The target was a nuclease from Bacterioplanes sanyensis.

Target sequence: MLRLIFSLFIFININAQAQTVNVDRVVRVYDGDTITVDIAQWPAIVGESISVRIRGIDTPEIRGKCEEEKIKARQARDYVADLLSDADQVQLTNIERGKYFRLIADVLFDNQDLATQVLQQQLARPYEGGKRQSWCDTNH

Starting minibinder: QYDDDDEDSEDFIEESAETLVKKIVKYLKKNGVDLSSKTVKKLKKAFKKKFKNNNLDVFSSFFPGIANGTITVDEFIEELERLLSEV

In silico complex, binder last:
């Protein structure tokens, strides 16, 4: 019984990390680095309306502490929403579990890396984890 | 290598907890279990508190069993009741 459970965890982990997973629907874009998707191939309690944190970037928060942050946050959100709404295929790769019952993943749209596009538009900062820098720093 | 750092959006934390409770209610309903609105409110409050305190260990052990099919509906309900008794 314990070995059967262990084997099932190994199988799930390999599939989540090694495979490209198709997104069946982008339910919404919360902000420039967080989206909500449906993954129909997964059990519904996991794959239905699952939140995805886009790896490698940090974007301003929609409900940021200053007006500059809020404006940039809406710009980043709208840009991501436009890219994903125009895409024929959205996929996740290199999937990890994150906080708040969500995923951390690379997001591909029509074989293009979403994080790279958002960075190129200067709507995000490179981010590898740890404490987020303020978007409201007046000295910068 | 991978670092989860979403520490400070109160609205996202609250929305994430509400979405999770909605999925739980839907899952239980599909399996013949209707939760009272009072119980649903208690679950929302409990998960919001767990997310705010960054206490994810219960979720990590809790949901893999559901996703893998190794935990029964009755075992899932017992875990929810235990979670509520901690609040």
């Amino acid at each position: 019984m314990l070995r059967l459970i262990f084997s099932l965890f190994i199988f799930i982990n390999i599939n989540a990390q090694a495979q490209t997973v198709n997104v069946d629907r982008v339910v919404r874009v919360y902000d420039g680095d967080t989206i909500t998707v449906d993954i129909a191939q997964w059990p519904a309690i996991v794959g239905e309306s699952i939140s995805v944190r886009i790896r490698g970037i940090d974007t301003p928060e929609i409900r940021g502490k200053c007006e500059e942050e809020k404006i940039k946050a809406r710009q980043a959100r709208d840009y991501v929403a436009d890219l994903l709404s125009d895409a024929d295929q959205v996929q996740l790769t290199n999937i990890e579990r994150g906080k708040y019952f969500r995923l951390i993943a690379d997001v591909l749209f029509d074989n293009q890396d979403l994080a790279t596009q958002v960075l190129q538009q200067q709507l995000a900062r490179p981010y590898e984890g740890g404490k987020r820098q303020s978007w409201c720093d007046t000295n910068h | 290598q991978y670092d989860d750092d979403d520490e400070d959006s109160e609205d996202f934390i609250e929305e994430s907890a509400e979405t999770l409770v909605k999925k739980i209610v839907k899952y239980l309903k599909k399996n013949g279990v209707d939760l009272s609105s009072k119980t649903v409110k208690k679950l929302k409050k409990a998960f919001k508190k767990k997310f705010k305190n960054n206490n994810l260990d219960v979720f990590s052990s809790f949901f893999p069993g559901i996703a893998n099919g190794t935990i029964t509906v009755d075992e899932f309900i017992e875990e929810l009741e235990r979670l509520l008794s901690e609040v």

All structures and binding outcomes here were computed, and none was checked by experiment.

## Mutant 1: Phe63→Val

Phe63, in the binder's third helix, rested against target Ile45 and Phe101. If tested, the valine swap was expected to come out ahead of the starting design. Valine kept only the Phe101 contact, so a compact aliphatic group may simply have fitted more easily than a ring. This became the current lead.

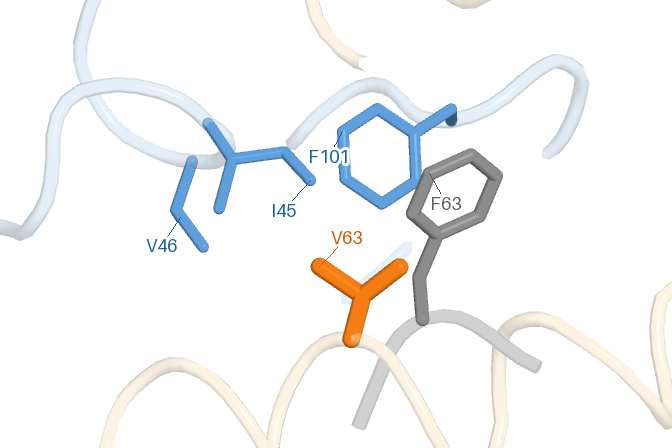
Phe63→Val, with the old side chain gray, the new one orange, and target Ile45, Val46 and Phe101 blue. Throughout, dashed lines are the polar contacts of just the one model drawn; only those that persist from model to model count as bonds in the text.

## Mutant 2: Glu15→Gln

Binder Glu15, in helix 1, formed a salt bridge with target Arg28. In a word, the prediction for glutamine was worse. It only grazed target Tyr30, and losing the charge pair probably explained the decline.

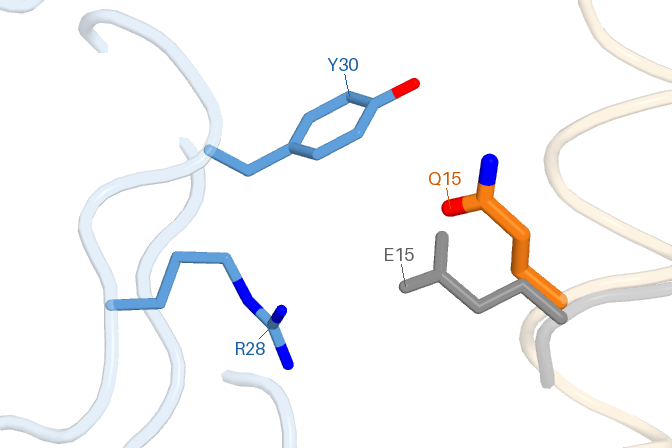
Glu15→Gln beside target Arg28 and Tyr30.

## Mutant 3: Phe12→Val, Phe76→Gln

Binder Phe12, in helix 1, lay against target Tyr30, Tyr100 and Arg102, while Phe76, in helix 4, brushed target Ile45. Predicted binding after both swaps was far worse than the current lead's. No reliable pose emerged, and neither swap could be blamed alone.

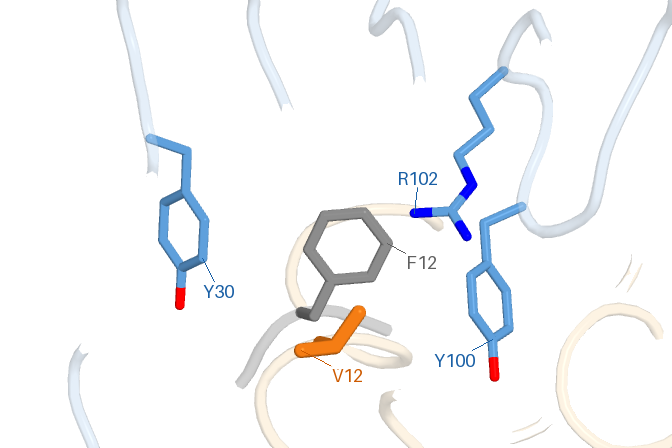
Phe12→Val with target Tyr30, Tyr100 and Arg102.

## Mutant 4: Pro64→Trp

Tryptophan replaced binder Pro64, a helix 3 residue without any consistent target contact. The predicted outcome was an improvement. The indole reached target Val46, Arg97 and Leu103, probably covering nonpolar surface that proline had left exposed; removing proline may also have steadied the helix. The swap was kept.

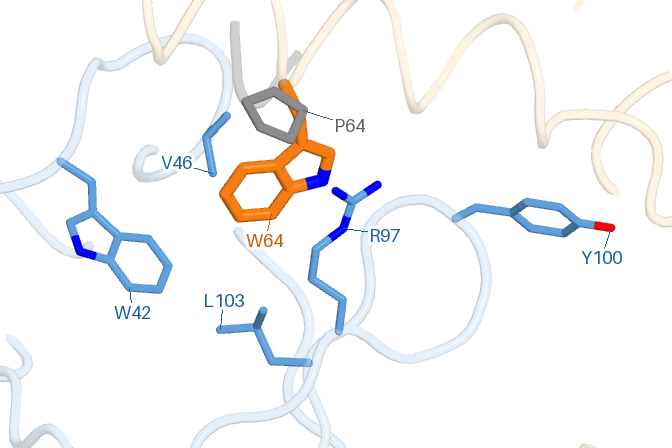
Pro64→Trp among target Trp42, Val46, Arg97 and Leu103.

## Mutant 5: Ala67→Ile

Binder Ala67, in helix 3, sat against target Pro43 and Val46. Isoleucine was expected to finish behind the current lead. It traded target Pro43 for Trp42, suggesting that the bulkier group could not settle where alanine had.

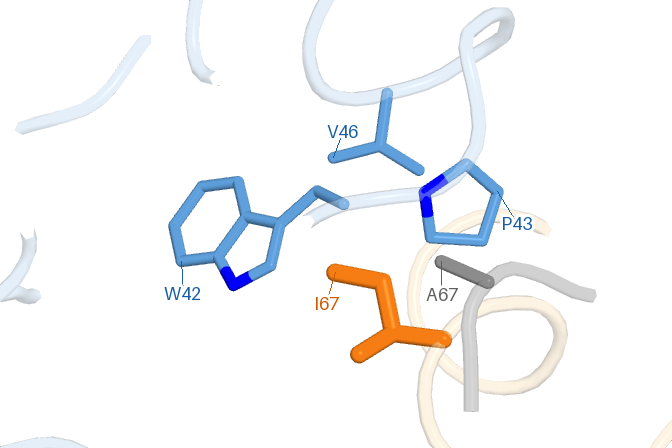
Ala67→Ile near target Trp42, Pro43 and Val46, with the old binder overlaid on the new pose.

## Mutant 6: Lys23→Asp

From helix 1, binder Lys23 hydrogen-bonded to the backbone of target Ile45, Val46 and Glu48. The short verdict on aspartate's predicted binding was far worse. The binder had no dependable placement, presumably because a short carboxylate could not donate hydrogen bonds to those carbonyls.

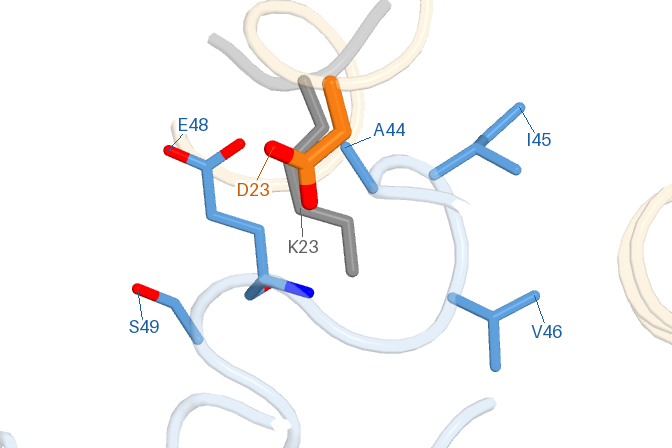
Lys23→Asp with target Ile45, Val46 and Glu48.

## Mutant 7: Lys23→Arg

The same lysine, with its three backbone partners, became arginine. Modelled binding was worse than the current lead's. Arginine still bonded to target Ile45 and Val46 but missed Glu48. Positive charge seemed insufficient: the flat guanidinium probably matched the carbonyl cluster less well than lysine's compact tip.

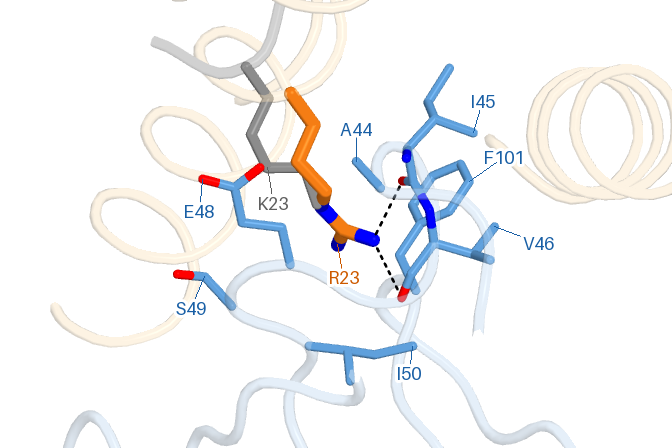
Lys23→Arg with target Ile45, Val46 and Glu48.

## Mutant 8: Asp6→Glu, Glu15→Leu, Lys23→Glu

Three binder residues changed: Asp6, in the N-terminal loop near target Asp31 and Glu61; Glu15, paired with target Arg28; and the backbone-binding Lys23. The predicted result was a steep decline, with no trustworthy pose. Charge reversal at 23 was a likely contributor, given the aspartate result, but leucine also removed a salt-bridging group.

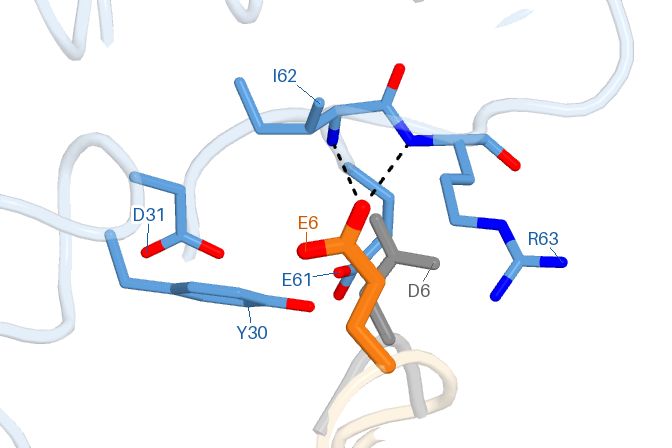
Asp6→Glu near target Asp31, Glu61 and Arg63.

## Mutant 9: Asn68→Asp

Binder Asn68, in helix 3, had no regular target partner. In a test, aspartate was expected to draw level with the current lead. It gained a salt bridge to target Arg97, perhaps offset by desolvation or contacts lost elsewhere, and was not kept.

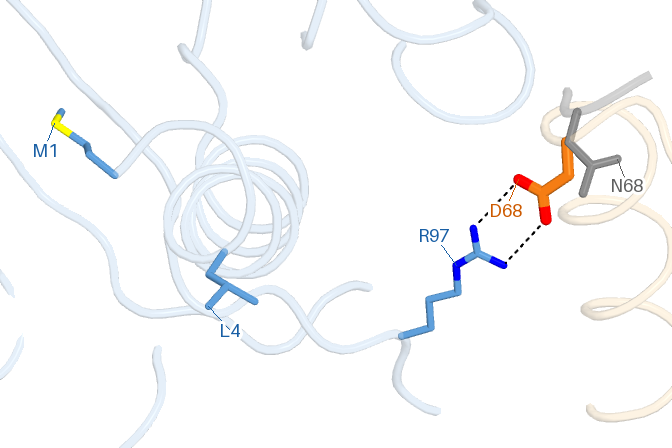
Asn68→Asp with target Met1, Leu4 and Arg97.

## Mutant 10: Asp8→Ala, Leu56→Met

Asp8, in the binder's loop, made no lasting contact, while Leu56, in helix 3, leaned on target Tyr100. One word summed up the prediction: better. The pose shifted, with Ala8 meeting target Tyr100 through packing and a backbone hydrogen bond as Met56 let go. Shedding a charge may have let the loop approach, though the swaps were never separated. Both entered the current lead.

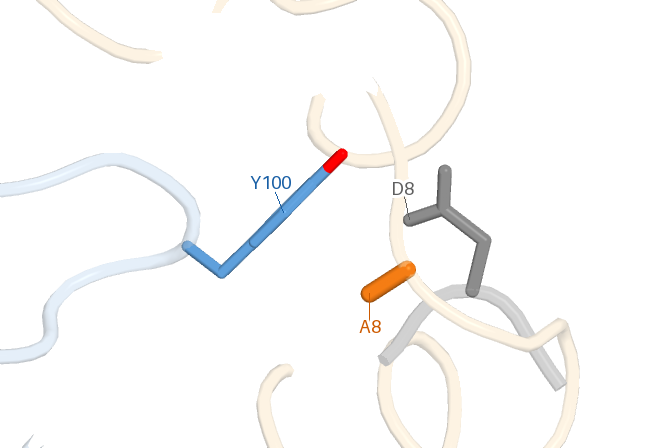
Asp8→Ala beside target Tyr100.

## Mutant 11: Asp5→Glu, Val63→Ile

Binder loop residue Asp5 skimmed target Lys99, Tyr127 and Arg132, and binder Val63 now touched target Ile45 and Phe101. Computed binding after these swaps was on par with the current lead's. Glu5 reached target Gly130 and the Lys131 backbone, while Ile63 kept valine's partners. The added contacts brought no evident benefit, and neither swap was retained.

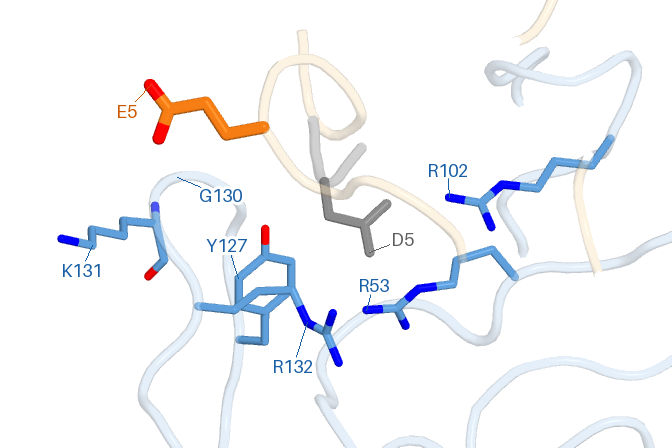
Asp5→Glu near target Tyr127, Gly130, Lys131 and Arg132.

## Mutant 12: Asp4→Glu, Glu7→Lys, Ala67→Pro

These swaps altered binder Asp4, salt-bridged to target Arg102; Glu7, glancing off target Tyr100; and Ala67, against target Pro43 and Val46. The modelled outcome was a decline. Glu4 and Lys7 made backbone hydrogen bonds to target Lys99 and Arg132, respectively, and Pro67 kept alanine's partners. The lost salt bridge or proline's strain on the helix could have been responsible.

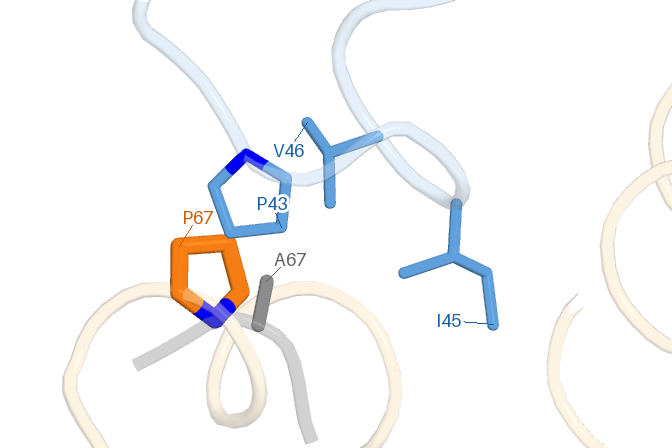
Ala67→Pro beside target Pro43, Ile45 and Val46.

## Mutant 13: Glu15→Gln, Ser60→Met

Binder Glu15 still paired with target Arg28, and Ser60, in helix 3, scarcely reached target Phe101. This mutant was expected to trail the current lead. Methionine settled against that ring, but glutamine gave up the salt bridge, the likelier cause given its earlier result alone.

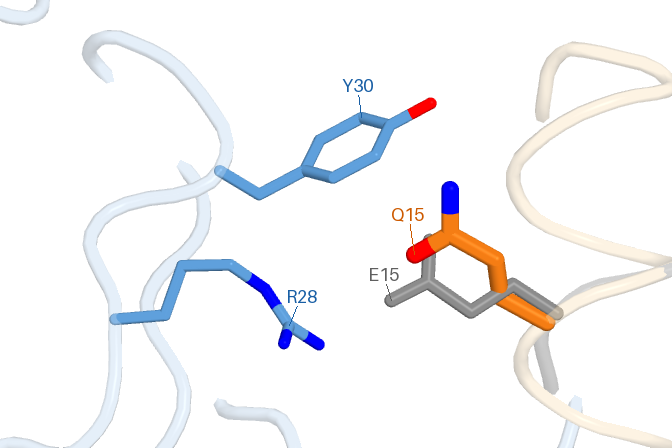
Glu15→Gln near target Arg28 and Tyr30, with the old binder overlaid on the new pose.

## Mutant 14: Phe12→Trp

Binder Phe12 now nestled among target Tyr30, Thr34, Ser51, Tyr100 and Arg102. The one-word forecast for tryptophan was worse. It kept all those partners and added a hydrogen bond to Ser51, so its own contacts did not explain the drop.

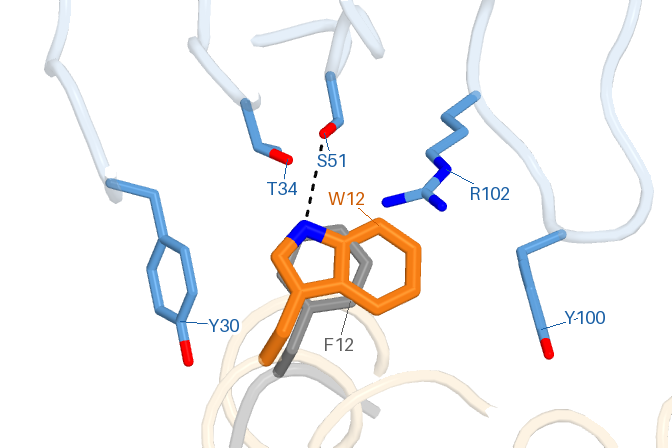
Phe12→Trp among target Tyr30, Thr34, Ser51, Tyr100 and Arg102.

## Mutant 15: Phe12→Val

The same phenylalanine, in the same niche, became valine. Predicted binding matched that of the current lead, which stayed unchanged. Valine touched only target Tyr30 and Thr34, so the ring seemed dispensable here. That cast suspicion on Phe76→Gln in mutant 3, although the background had since changed.

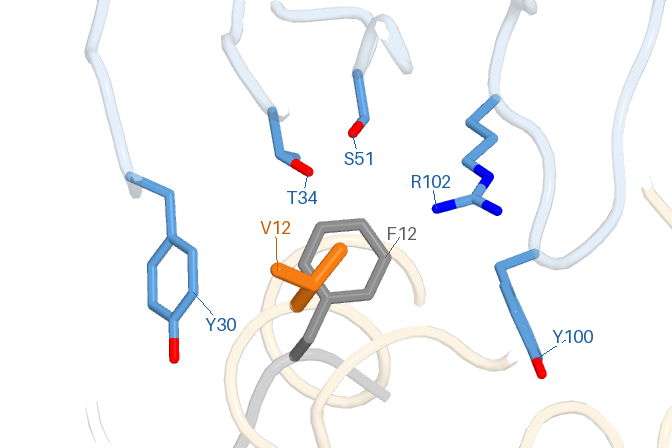
Phe12→Val among target Tyr30, Thr34, Ser51, Tyr100 and Arg102.

## Mutant 16: Asp5→Tyr, Ser9→Pro, Lys48→Ala

The binder changed at Asp5, loosely near target Lys99, Tyr127 and Arg132; Ser9, hydrogen-bonded to target Tyr30; and Lys48, in helix 2 without a stable target partner. The computed outcome was an improvement.

Tyr5 lay against target Arg53, Tyr127 and Gly129 and hydrogen-bonded with Gly56 and Lys99, while binder Asp3 gained a salt bridge to target Arg102. Pro9 made only faint contact, and Ala48 remained unengaged. Tyrosine plausibly anchored the loop and proline may have stiffened it, but no swap was isolated. All three were carried forward.

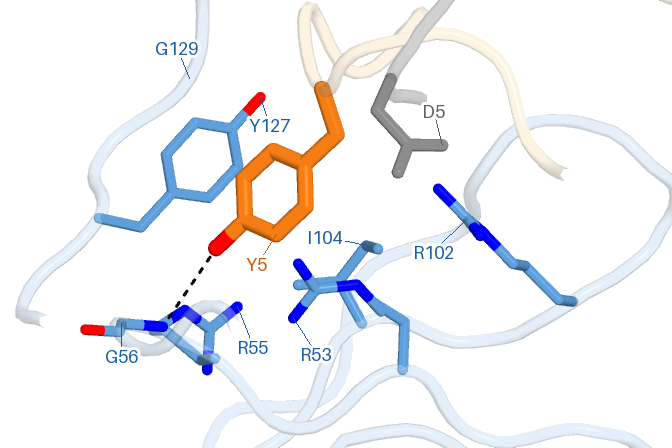
Asp5→Tyr among target Arg53, Gly56, Tyr127 and Gly129.

## Mutant 17: Phe76→Tyr

Binder Phe76 made only marginal contact with target Ile45. If tested, tyrosine was expected to fall far behind the current lead. It had no persistent target contact, too small a difference to explain the result. Polar groups here may have disturbed the binder's own core, which would also fit the earlier glutamine mutant.

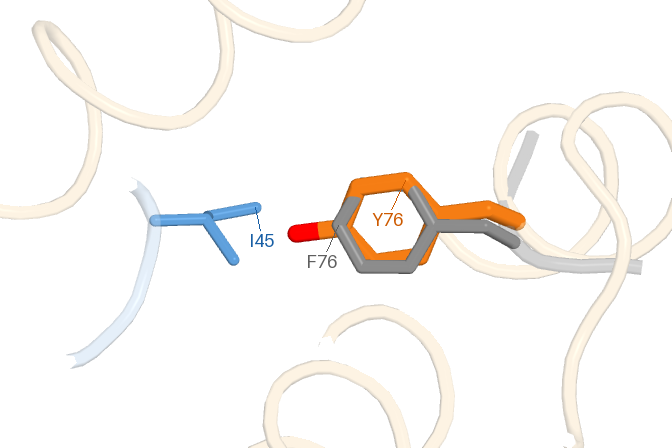
Phe76→Tyr with target Ile45.

## Mutant 18: Asn68→Asp

Binder Asn68 now just brushed target Ile10. In a word, the prediction for aspartate was neutral. It found no steady partner this time, suggesting that its earlier salt bridge was incidental, and it was not kept.

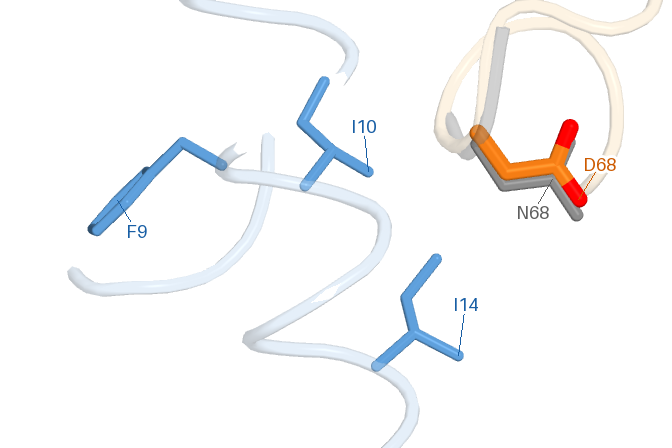
Asn68→Asp with target Phe9, Ile10 and Ile14.

## The final design

Mutant 16 was the overall best, with predicted binding far better than the start and a confidently modelled interface. It carried Asp5→Tyr, Asp8→Ala, Ser9→Pro, Lys48→Ala, Leu56→Met, Phe63→Val and Pro64→Trp.

Final sequence: QYDDYDEAPEDFIEESAETLVKKIVKYLKKNGVDLSSKTVKKLKKAFAKKFKNNNMDVFSSFVWGIANGTITVDEFIEELERLLSEV

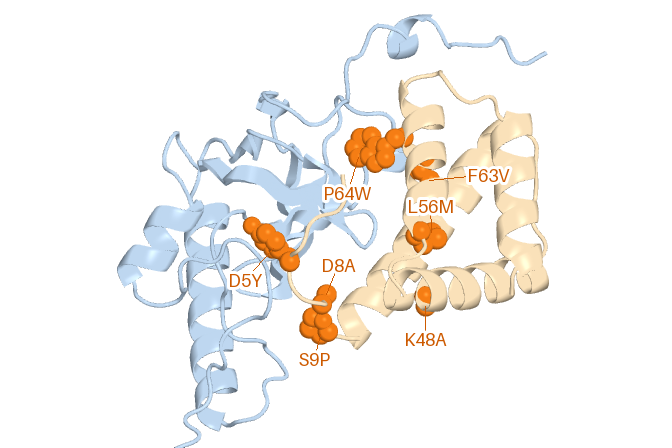
The final complex, with the target pale blue, the binder pale orange and side chains that differ from the start as orange spheres.

## What the target wanted

The predictions favored two charged anchors on binder helix 1: lysine at 23 for the backbone of target Ile45, Val46 and Glu48, and glutamate at 15 for target Arg28. On helix 3 they favored a compact aliphatic residue at 63, tryptophan at 64 and alanine at 67, together covering the target's nonpolar patch around Pro43, Ile45, Val46, Phe101 and Leu103. Binder position 12 accepted phenylalanine or valine against target Tyr30 and Thr34. A less acidic binder loop with Tyr5 and Ala8 was also favored, though only on evidence from combined swaps.

The predictions argued against replacing binder Lys23, especially with an acid, neutralizing Glu15, enlarging residues 12 or 67, or adding polarity at 76, however little that residue touched the target.